Editing a minibinder against a MobA-like NTP transferase domain

The surface this binder covers is built around an exposed β-strand, flanked by a polar loop and a patch of hydrophobic side chains from nearby helices. It belongs to a MobA-like NTP transferase domain-containing protein from Pseudomonadota. The binder, 80 residues long, meets it with a helix and a small sheet. All structures and binding outcomes described here come from computational prediction and have not been measured.

Target sequence: MTVTPSNLTVVILAAGLSQRLGFAKQLIVKNHQTLLAEKIQLARQLQPYQVLVVLPKLDNPISKALYNEVAPFAVTVVDNPTPQTGMAQSIQYAMTTLQQQSVSAAMRILFLTVDQVAVTLKDLTLLSQNVEDHQLIVSEYGDNNQPIWGIPVNLPWGFLQAFGHLLQGDKGFRALWQHQTVIVSPTDRTVYQLYPIPLPHLRQDIDTLEQFEQLKTAYHLLPPTQHFN

Starting binder sequence: MEENYKFILSLLEAFEDAGVFSKEDREKLVKELEKVLKKLSPKATILIIGYDKKSGIVSGQSWEEGDTEPTKIQLGKLKQ

In silico complex, binder last:
Amino acid sequence: MTVTPSNLTVVILAAGLSQRLGFAKQLIVKNHQTLLAEKIQLARQLQPYQVLVVLPKLDNPISKALYNEVAPFAVTVVDNPTPQTGMAQSIQYAMTTLQQQSVSAAMRILFLTVDQVAVTLKDLTLLSQNVEDHQLIVSEYGDNNQPIWGIPVNLPWGFLQAFGHLLQGDKGFRALWQHQTVIVSPTDRTVYQLYPIPLPHLRQDIDTLEQFEQLKTAYHLLPPTQHFN
Amino acid sequence: MEENYKFILSLLEAFEDAGVFSKEDREKLVKELEKVLKKLSPKATILIIGYDKKSGIVSGQSWEEGDTEPTKIQLGKLKQ
Repeated sequence: MTVTPSNLTVVILAAGLSQRLGFAKQLIVKNHQTLLAEKIQLARQLQPYQVLVVLPKLDNPISKALYNEVAPFAVTVVDNPTPQTGMAQSIQYAMTTLQQQSVSAAMRILFLTVDQVAVTLKDLTLLSQNVEDHQLIVSEYGDNNQPIWGIPVNLPWGFLQAFGHLLQGDKGFRALWQHQTVIVSPTDRTVYQLYPIPLPHLRQDIDTLEQFEQLKTAYHLLPPTQHFN
Repeated sequence: MEENYKFILSLLEAFEDAGVFSKEDREKLVKELEKVLKKLSPKATILIIGYDKKSGIVSGQSWEEGDTEPTKIQLGKLKQ
């Protein structure tokens, strides 16, 4: 059987500063590897065209440790020299890289973070297989009356080119759909439809020590083995 | 106003062409469009036009130079 080249790029957003947690969340250990390494391994199991990892590019030991952690993997590192500005800026740096690469118009971009420790290969497979060109695949968590449509998301490159500049600070991708289920591109009149995938376990993330402690036993988490203070 | 009006018309036609709206639904929205656009700055740029199938609300976002965030606009509501 001839293998068709993948039209999937995976972007791992890993530039968060972990200010409320007190240690680098990317380096939390799960099952004998860092969360960052785990997410890279999960992304590679989807057999994507490429994997981009967005890292904080700072002159400090944490940034250096993150670059060293990623170095053994065959991924593209995207420098984020302004990680304090939030997730939207990390997405913008990834988009700039994709634009410079002149990626295919058919490319799909799957975004994920390191702090959703519950993400599995099954989840990512559900988000990436059998996708129609105009679908905006989003993870759905929260209750039925007020669903949260958020990361991981699988978006067409054309949608990001049309709407990516609307991303704002802490809102992440939610600014792009604002509770709309069908969105028309102002640039080419393409009609996009949101397709939420119920993944309620992905509401859990790690931004605080309390969240880390709540998830520690279920996911066998250990704090980073390296101390930076 | 005339530039935004023609632009929004073309986007509403795109929804109809894609089968999201009936012709009748689009015509309802067009009847109210001039009223909605009178509330907007003539310098505003339309960023997003979308539809929530559950509520029937058609809405958008506009932006004007100097804004730090977009203005939400409701274009109309379609019967489910």

The binder's first strand pairs with target residues T181, V182 and V184, while its first helix lies across V182, V184, P186, R189 and V191. Throughout, residues numbered above 160 are the target's, and those numbered up to 80 are the binder's. Each round edits the template, meaning the best design so far, and is judged against it.

Round 1 evaluates V20I, and the resulting binder is predicted to hold the target about as tightly as the template. Valine and isoleucine both rest against V182 from this loop position, so the extra carbon apparently adds little. A hydrogen bond also appears between K53 and Q193, but the template stays as it is.

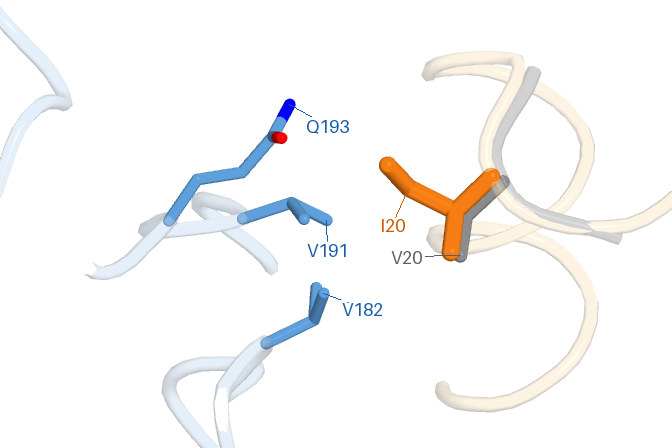
V20I near target V182, V191 and Q193, with the old side chain in gray, the new one in orange and target residues in blue. Each close-up shows one of several predicted models, with close polar atoms joined by dashes; the description keeps to bonds found in a majority of the models.

In round 2, I48V/I49Y seems to diminish predicted affinity sharply. In the template's first strand, I48 touches F163 and L166, while I49 lies against V184 and pairs with its backbone. The variant cannot be placed reliably on the target. Valine may reach too short a distance, or tyrosine may crowd the paired strands, but the two effects cannot be separated.

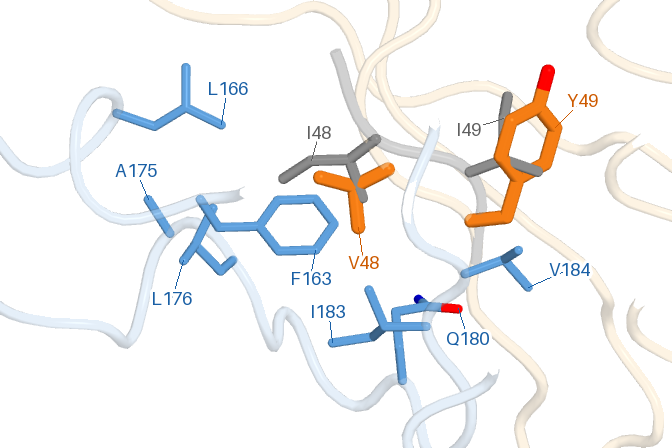
I48V/I49Y with target residues including F163, L166, I183 and V184.

For the A14M variant of round 3, modelled binding deteriorates greatly. A14 sits on the helix directly against R189, and with methionine there the binder finds no dependable docking position. A likely reading is that the site has room for little more than a methyl group.

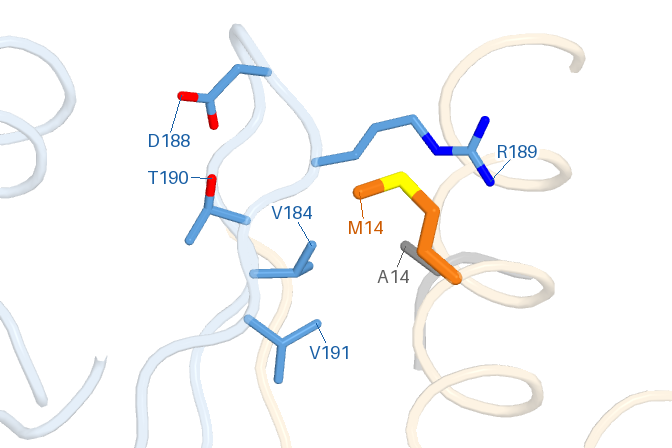
A14M laid onto the earlier design's pose, near target V184, R189 and V191.

Consider Q61F in round 4. Relative to the template, predicted affinity is lowered. Q61, on the second strand, lies against Q178 and hydrogen bonds to it. A phenyl ring cannot make that bond, which may explain the loss, although the variant's placement is too uncertain to show its contacts.

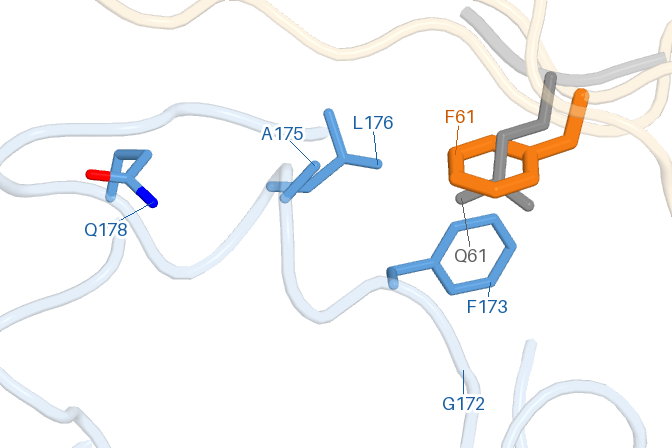
Q61F with target G172, F173, A175, L176 and Q178.

With E13L in round 5, computed binding goes down. E13 on the helix only grazes R189, and the leucine variant has no well-defined placement. Losing a negative charge near the arginine could matter, but so faint a contact does not settle the cause.

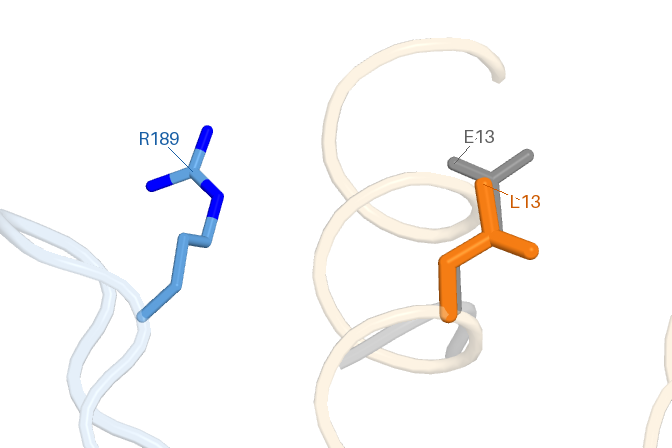
E13L beside target R189.

Round 6 evaluates Q61K/E64K, and the result is predicted to be a tighter binder than the template. Where Q61 engaged Q178, K61 hydrogen bonds to the backbone of A175, L176 and Q178, and both bonds to and leans on Q180. Lysine's ammonium group plausibly suits the carbonyl oxygens exposed at the end of a target helix.

Loop position 64 has no lasting contact before or after. Elsewhere, W63 meets L166, T68 meets Q168, and K53 bonds to Q193. The contacts point toward K61, but neither edit is tested alone, so the credit belongs to the pair. Both enter the template.

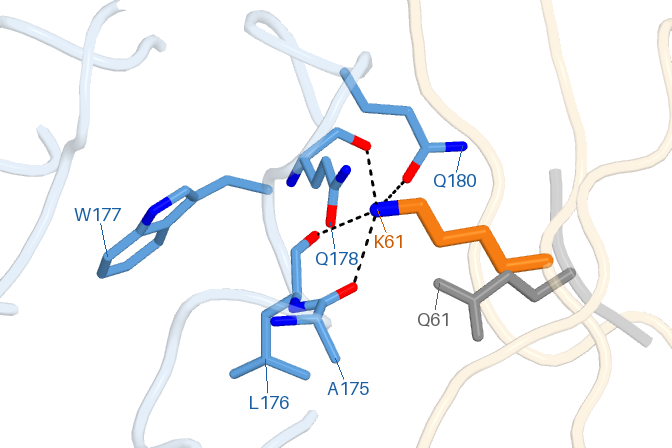
Q61K with target A175, L176, W177, Q178 and Q180.

In round 7, K72I seems to enhance predicted affinity. This third-strand position lies against H179 with either side chain. Isoleucine favors strands and may offer the histidine ring a firmer nonpolar surface than flexible lysine does. Although E69 loses its contact with K171, the edit is carried forward.

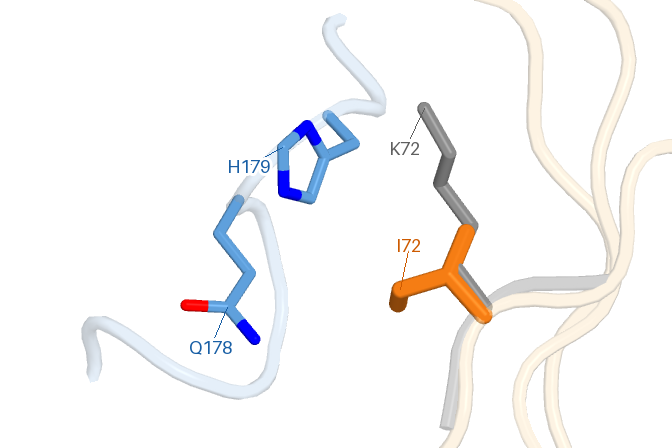
K72I beside target Q178 and H179.

For the I48Y variant of round 8, binding is expected to improve. Isoleucine touches F163, L166 and L176. Tyrosine keeps F163 and L166, extends to I183 and P186, and hydrogen bonds to the backbone of L176. Its ring appears to fill the hydrophobic patch more fully while its hydroxyl finds a polar partner. Contacts of L11 with P186 and L47 with L166 drop away, as does the bond from K61 to L176. Y48 joins the template.

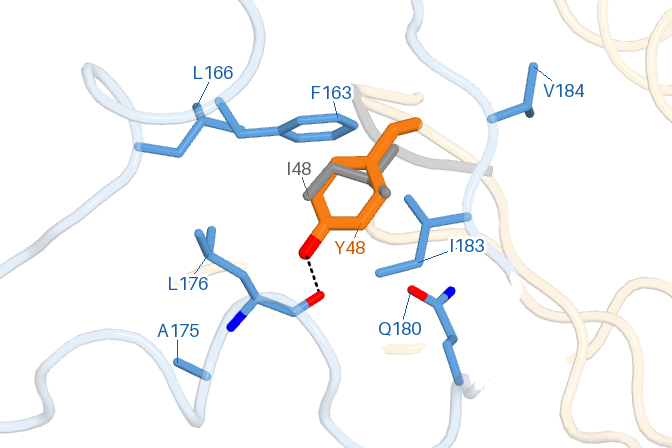
I48Y with target residues including F163, L166, L176 and I183.

Consider V20I again in round 9, now on the updated template. Predicted affinity is neither appreciably raised nor lowered. Isoleucine keeps the contact with V182 and also reaches V191, showing that an added contact need not bring a gain. V20 is retained.

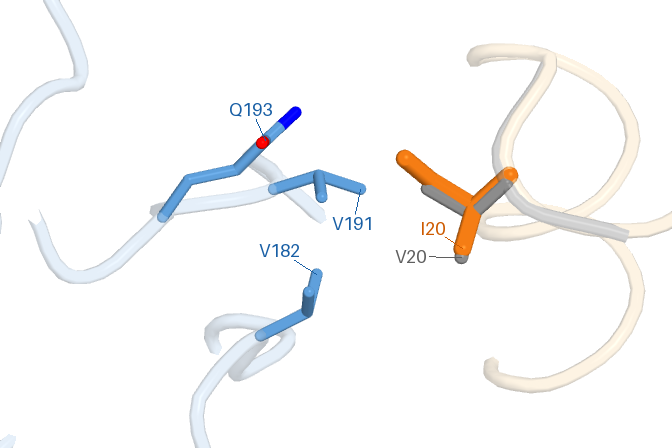
V20I with target V182, V191 and Q193.

With K53P/W63I in round 10, modelled binding stays about where it is. Proline preserves the loop's contact with V182, but the backbone hydrogen bond from position 53 to T181 disappears, along with a bond from Y51 to T181. On the second strand, neither W63 in this template nor I63 touches the target steadily. Neither edit is kept.

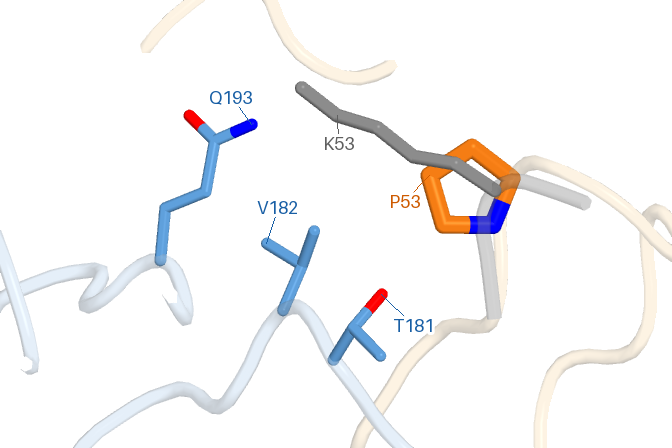
K53P with target T181, V182 and Q193.

Round 11 evaluates F7K, and the resulting binder is predicted to be far looser than the template. F7 on the helix rests on P186, a favorable pairing of aromatic and proline rings, whereas lysine makes no stable contact. L11 now touches P186, F15 touches I183, and D52 takes over from I72 at H179. These shifts apparently cannot make up for the missing ring.

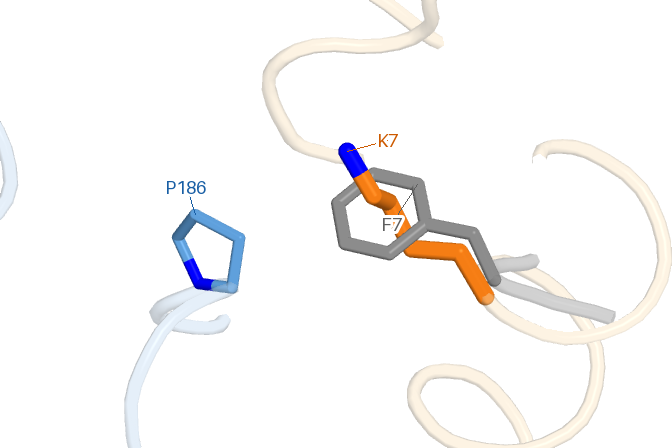
F7K beside target P186.

In round 12, K53P alone seems to leave predicted affinity intact. As in round 10, the contact with V182 survives and the same bonds to T181 are lost. Proline has no amide hydrogen to donate, but those bonds may be dispensable, or a stiffer loop may offset their loss. The template keeps K53.

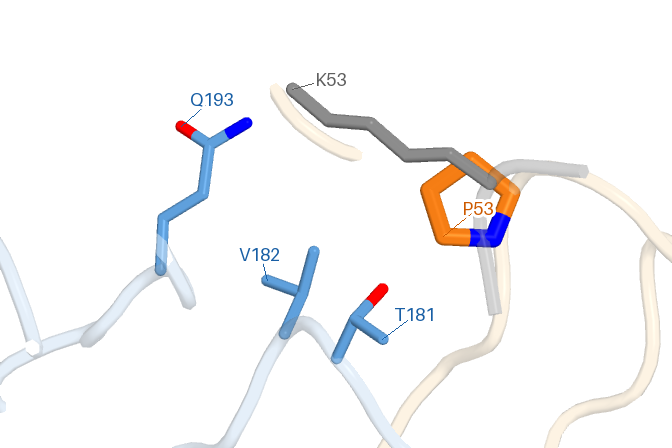
K53P near target T181, V182 and Q193.

For the Y51R variant of round 13, computed binding deteriorates severely. Y51 on the first strand pairs with the backbone of T181 and V182 and also packs against V182. The arginine variant yields no trustworthy arrangement of the complex. A flexible, charged side chain is probably a poor substitute for a ring beside this valine.

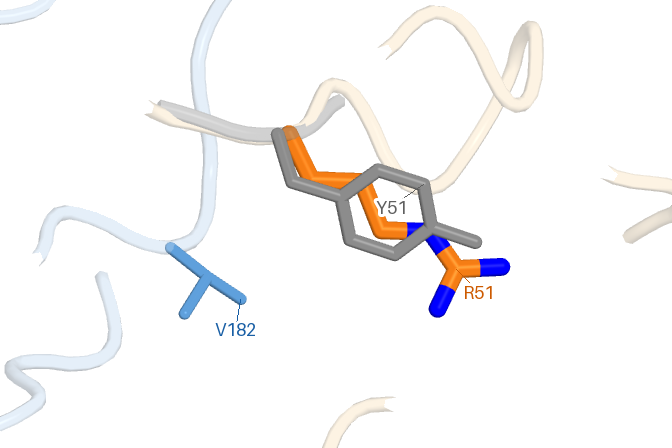
Y51R beside target V182.

Consider Y51I in round 14. Relative to the template, predicted affinity is greatly lowered. Isoleucine keeps the backbone hydrogen bonds but no longer packs against V182, while F15 picks up I183. Taken with round 13, this suggests that strand pairing is insufficient here and that the broad tyrosine side chain matters in its own right.

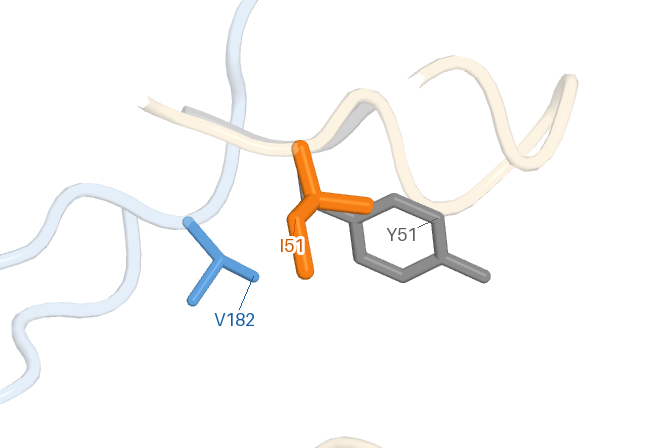
Y51I beside target V182.

With A14E in round 15, modelled binding goes down steeply. Glutamate touches V184 as well as R189, but S10 loses its backbone hydrogen bond to R189, and I72 leaves H179. An acid beside an arginine looks attractive on paper. Yet methionine and glutamate both fare badly here, which suggests that size matters more than charge.

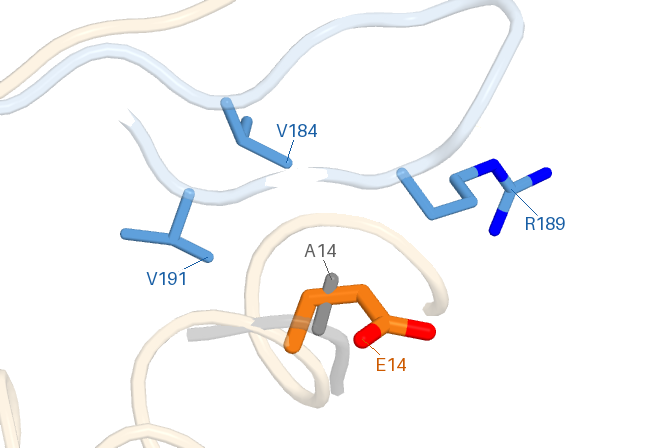
A14E with target V184, R189 and V191.

Round 16 evaluates Y48I/G60A, giving a binder predicted to be looser than the template. Isoleucine gives up I183, P186 and the hydrogen bond to L176. The earlier contacts of L11 and L47 return, and D52 meets H179. Position 60 on the second strand only brushes Q180 either way. Round 8 makes the loss of tyrosine the likely cause, though G60A may contribute.

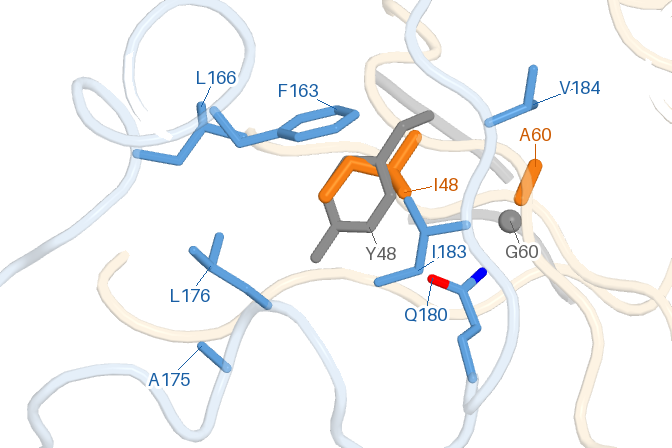
Y48I/G60A with target residues including F163, L166, L176, Q180 and I183.

In round 17, S59V seems to diminish predicted affinity greatly. S59 on the second strand hydrogen bonds to Q180 through both backbone and side chain, whereas valine merely lies against it. I49 also loses its packing on V184 and I72 its contact with H179, though F15 gains I183. The small polar serine probably helps seat the whole sheet.

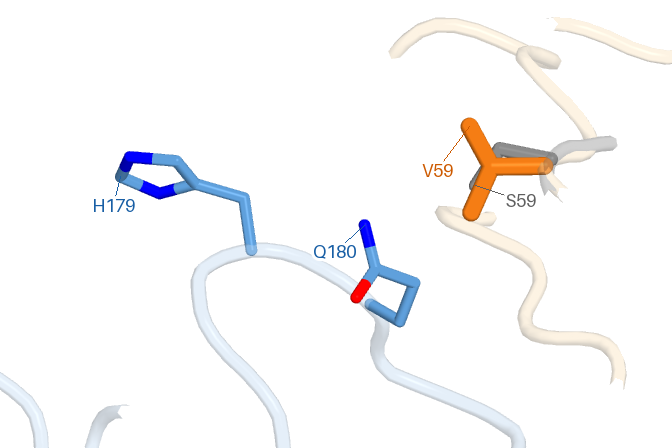
S59V beside target H179 and Q180.

For the T68N variant of round 18, predicted binding persists essentially unchanged. Both loop residues make a backbone hydrogen bond to Q168, an interaction that seems indifferent to this exchange of small polar side chains. The template keeps T68.

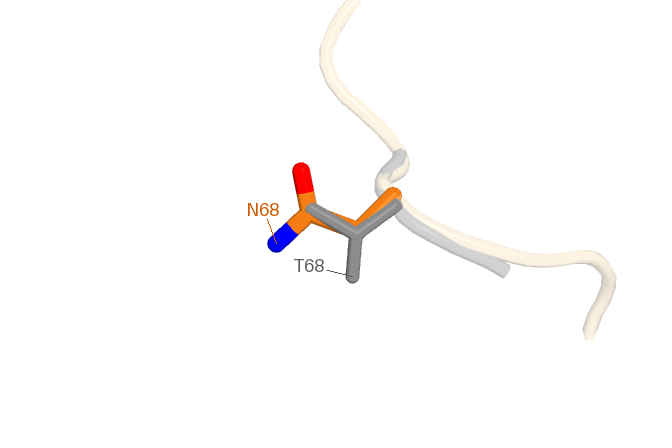
T68N, with no target residue close enough to be drawn.

The best design overall is the one from round 8, which carries I48Y/Q61K/E64K/K72I. It is predicted to bind far better than the starting design, and its interface is modelled with confidence.

Final binder sequence: MEENYKFILSLLEAFEDAGVFSKEDREKLVKELEKVLKKLSPKATILYIGYDKKSGIVSGKSWKEGDTEPTIIQLGKLKQ

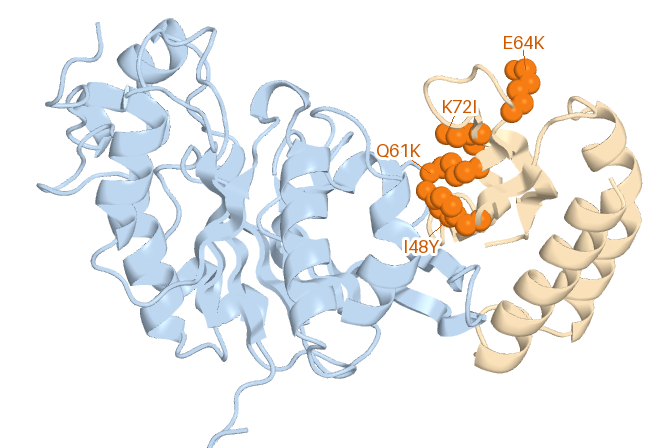
The whole final complex, with the target in pale blue, the binder in pale orange and side chains that differ from the start as orange spheres.

The predictions favor a binder that pairs with the target's strand through positions 49 and 51 and covers the surrounding nonpolar surface with rings: Y51 on V182, F7 on P186, and Y48 among F163, L166, I183 and P186. Along the helix, they favor alanine at position 14, where S10 and the salt-bridging D17 hold R189 close. L11, F15 and A18 cover the target's valines, although no edit tests them.

At the polar loop and adjoining helix, the predictions favor serine at 59 for Q180 and isoleucine at 72 against Q178 and H179. Lysine at 61, introduced together with K64, bonds to the backbone of A175 in the final model. Positions 20, 53, 63 and 68 tolerate the substitutions tried without gaining from them. The changes to avoid are enlarging residue 14, removing the rings at 7, 48 or 51, combining valine at 48 with tyrosine at 49, and replacing the polar side chains at 13, 59 or 61 with hydrophobic ones.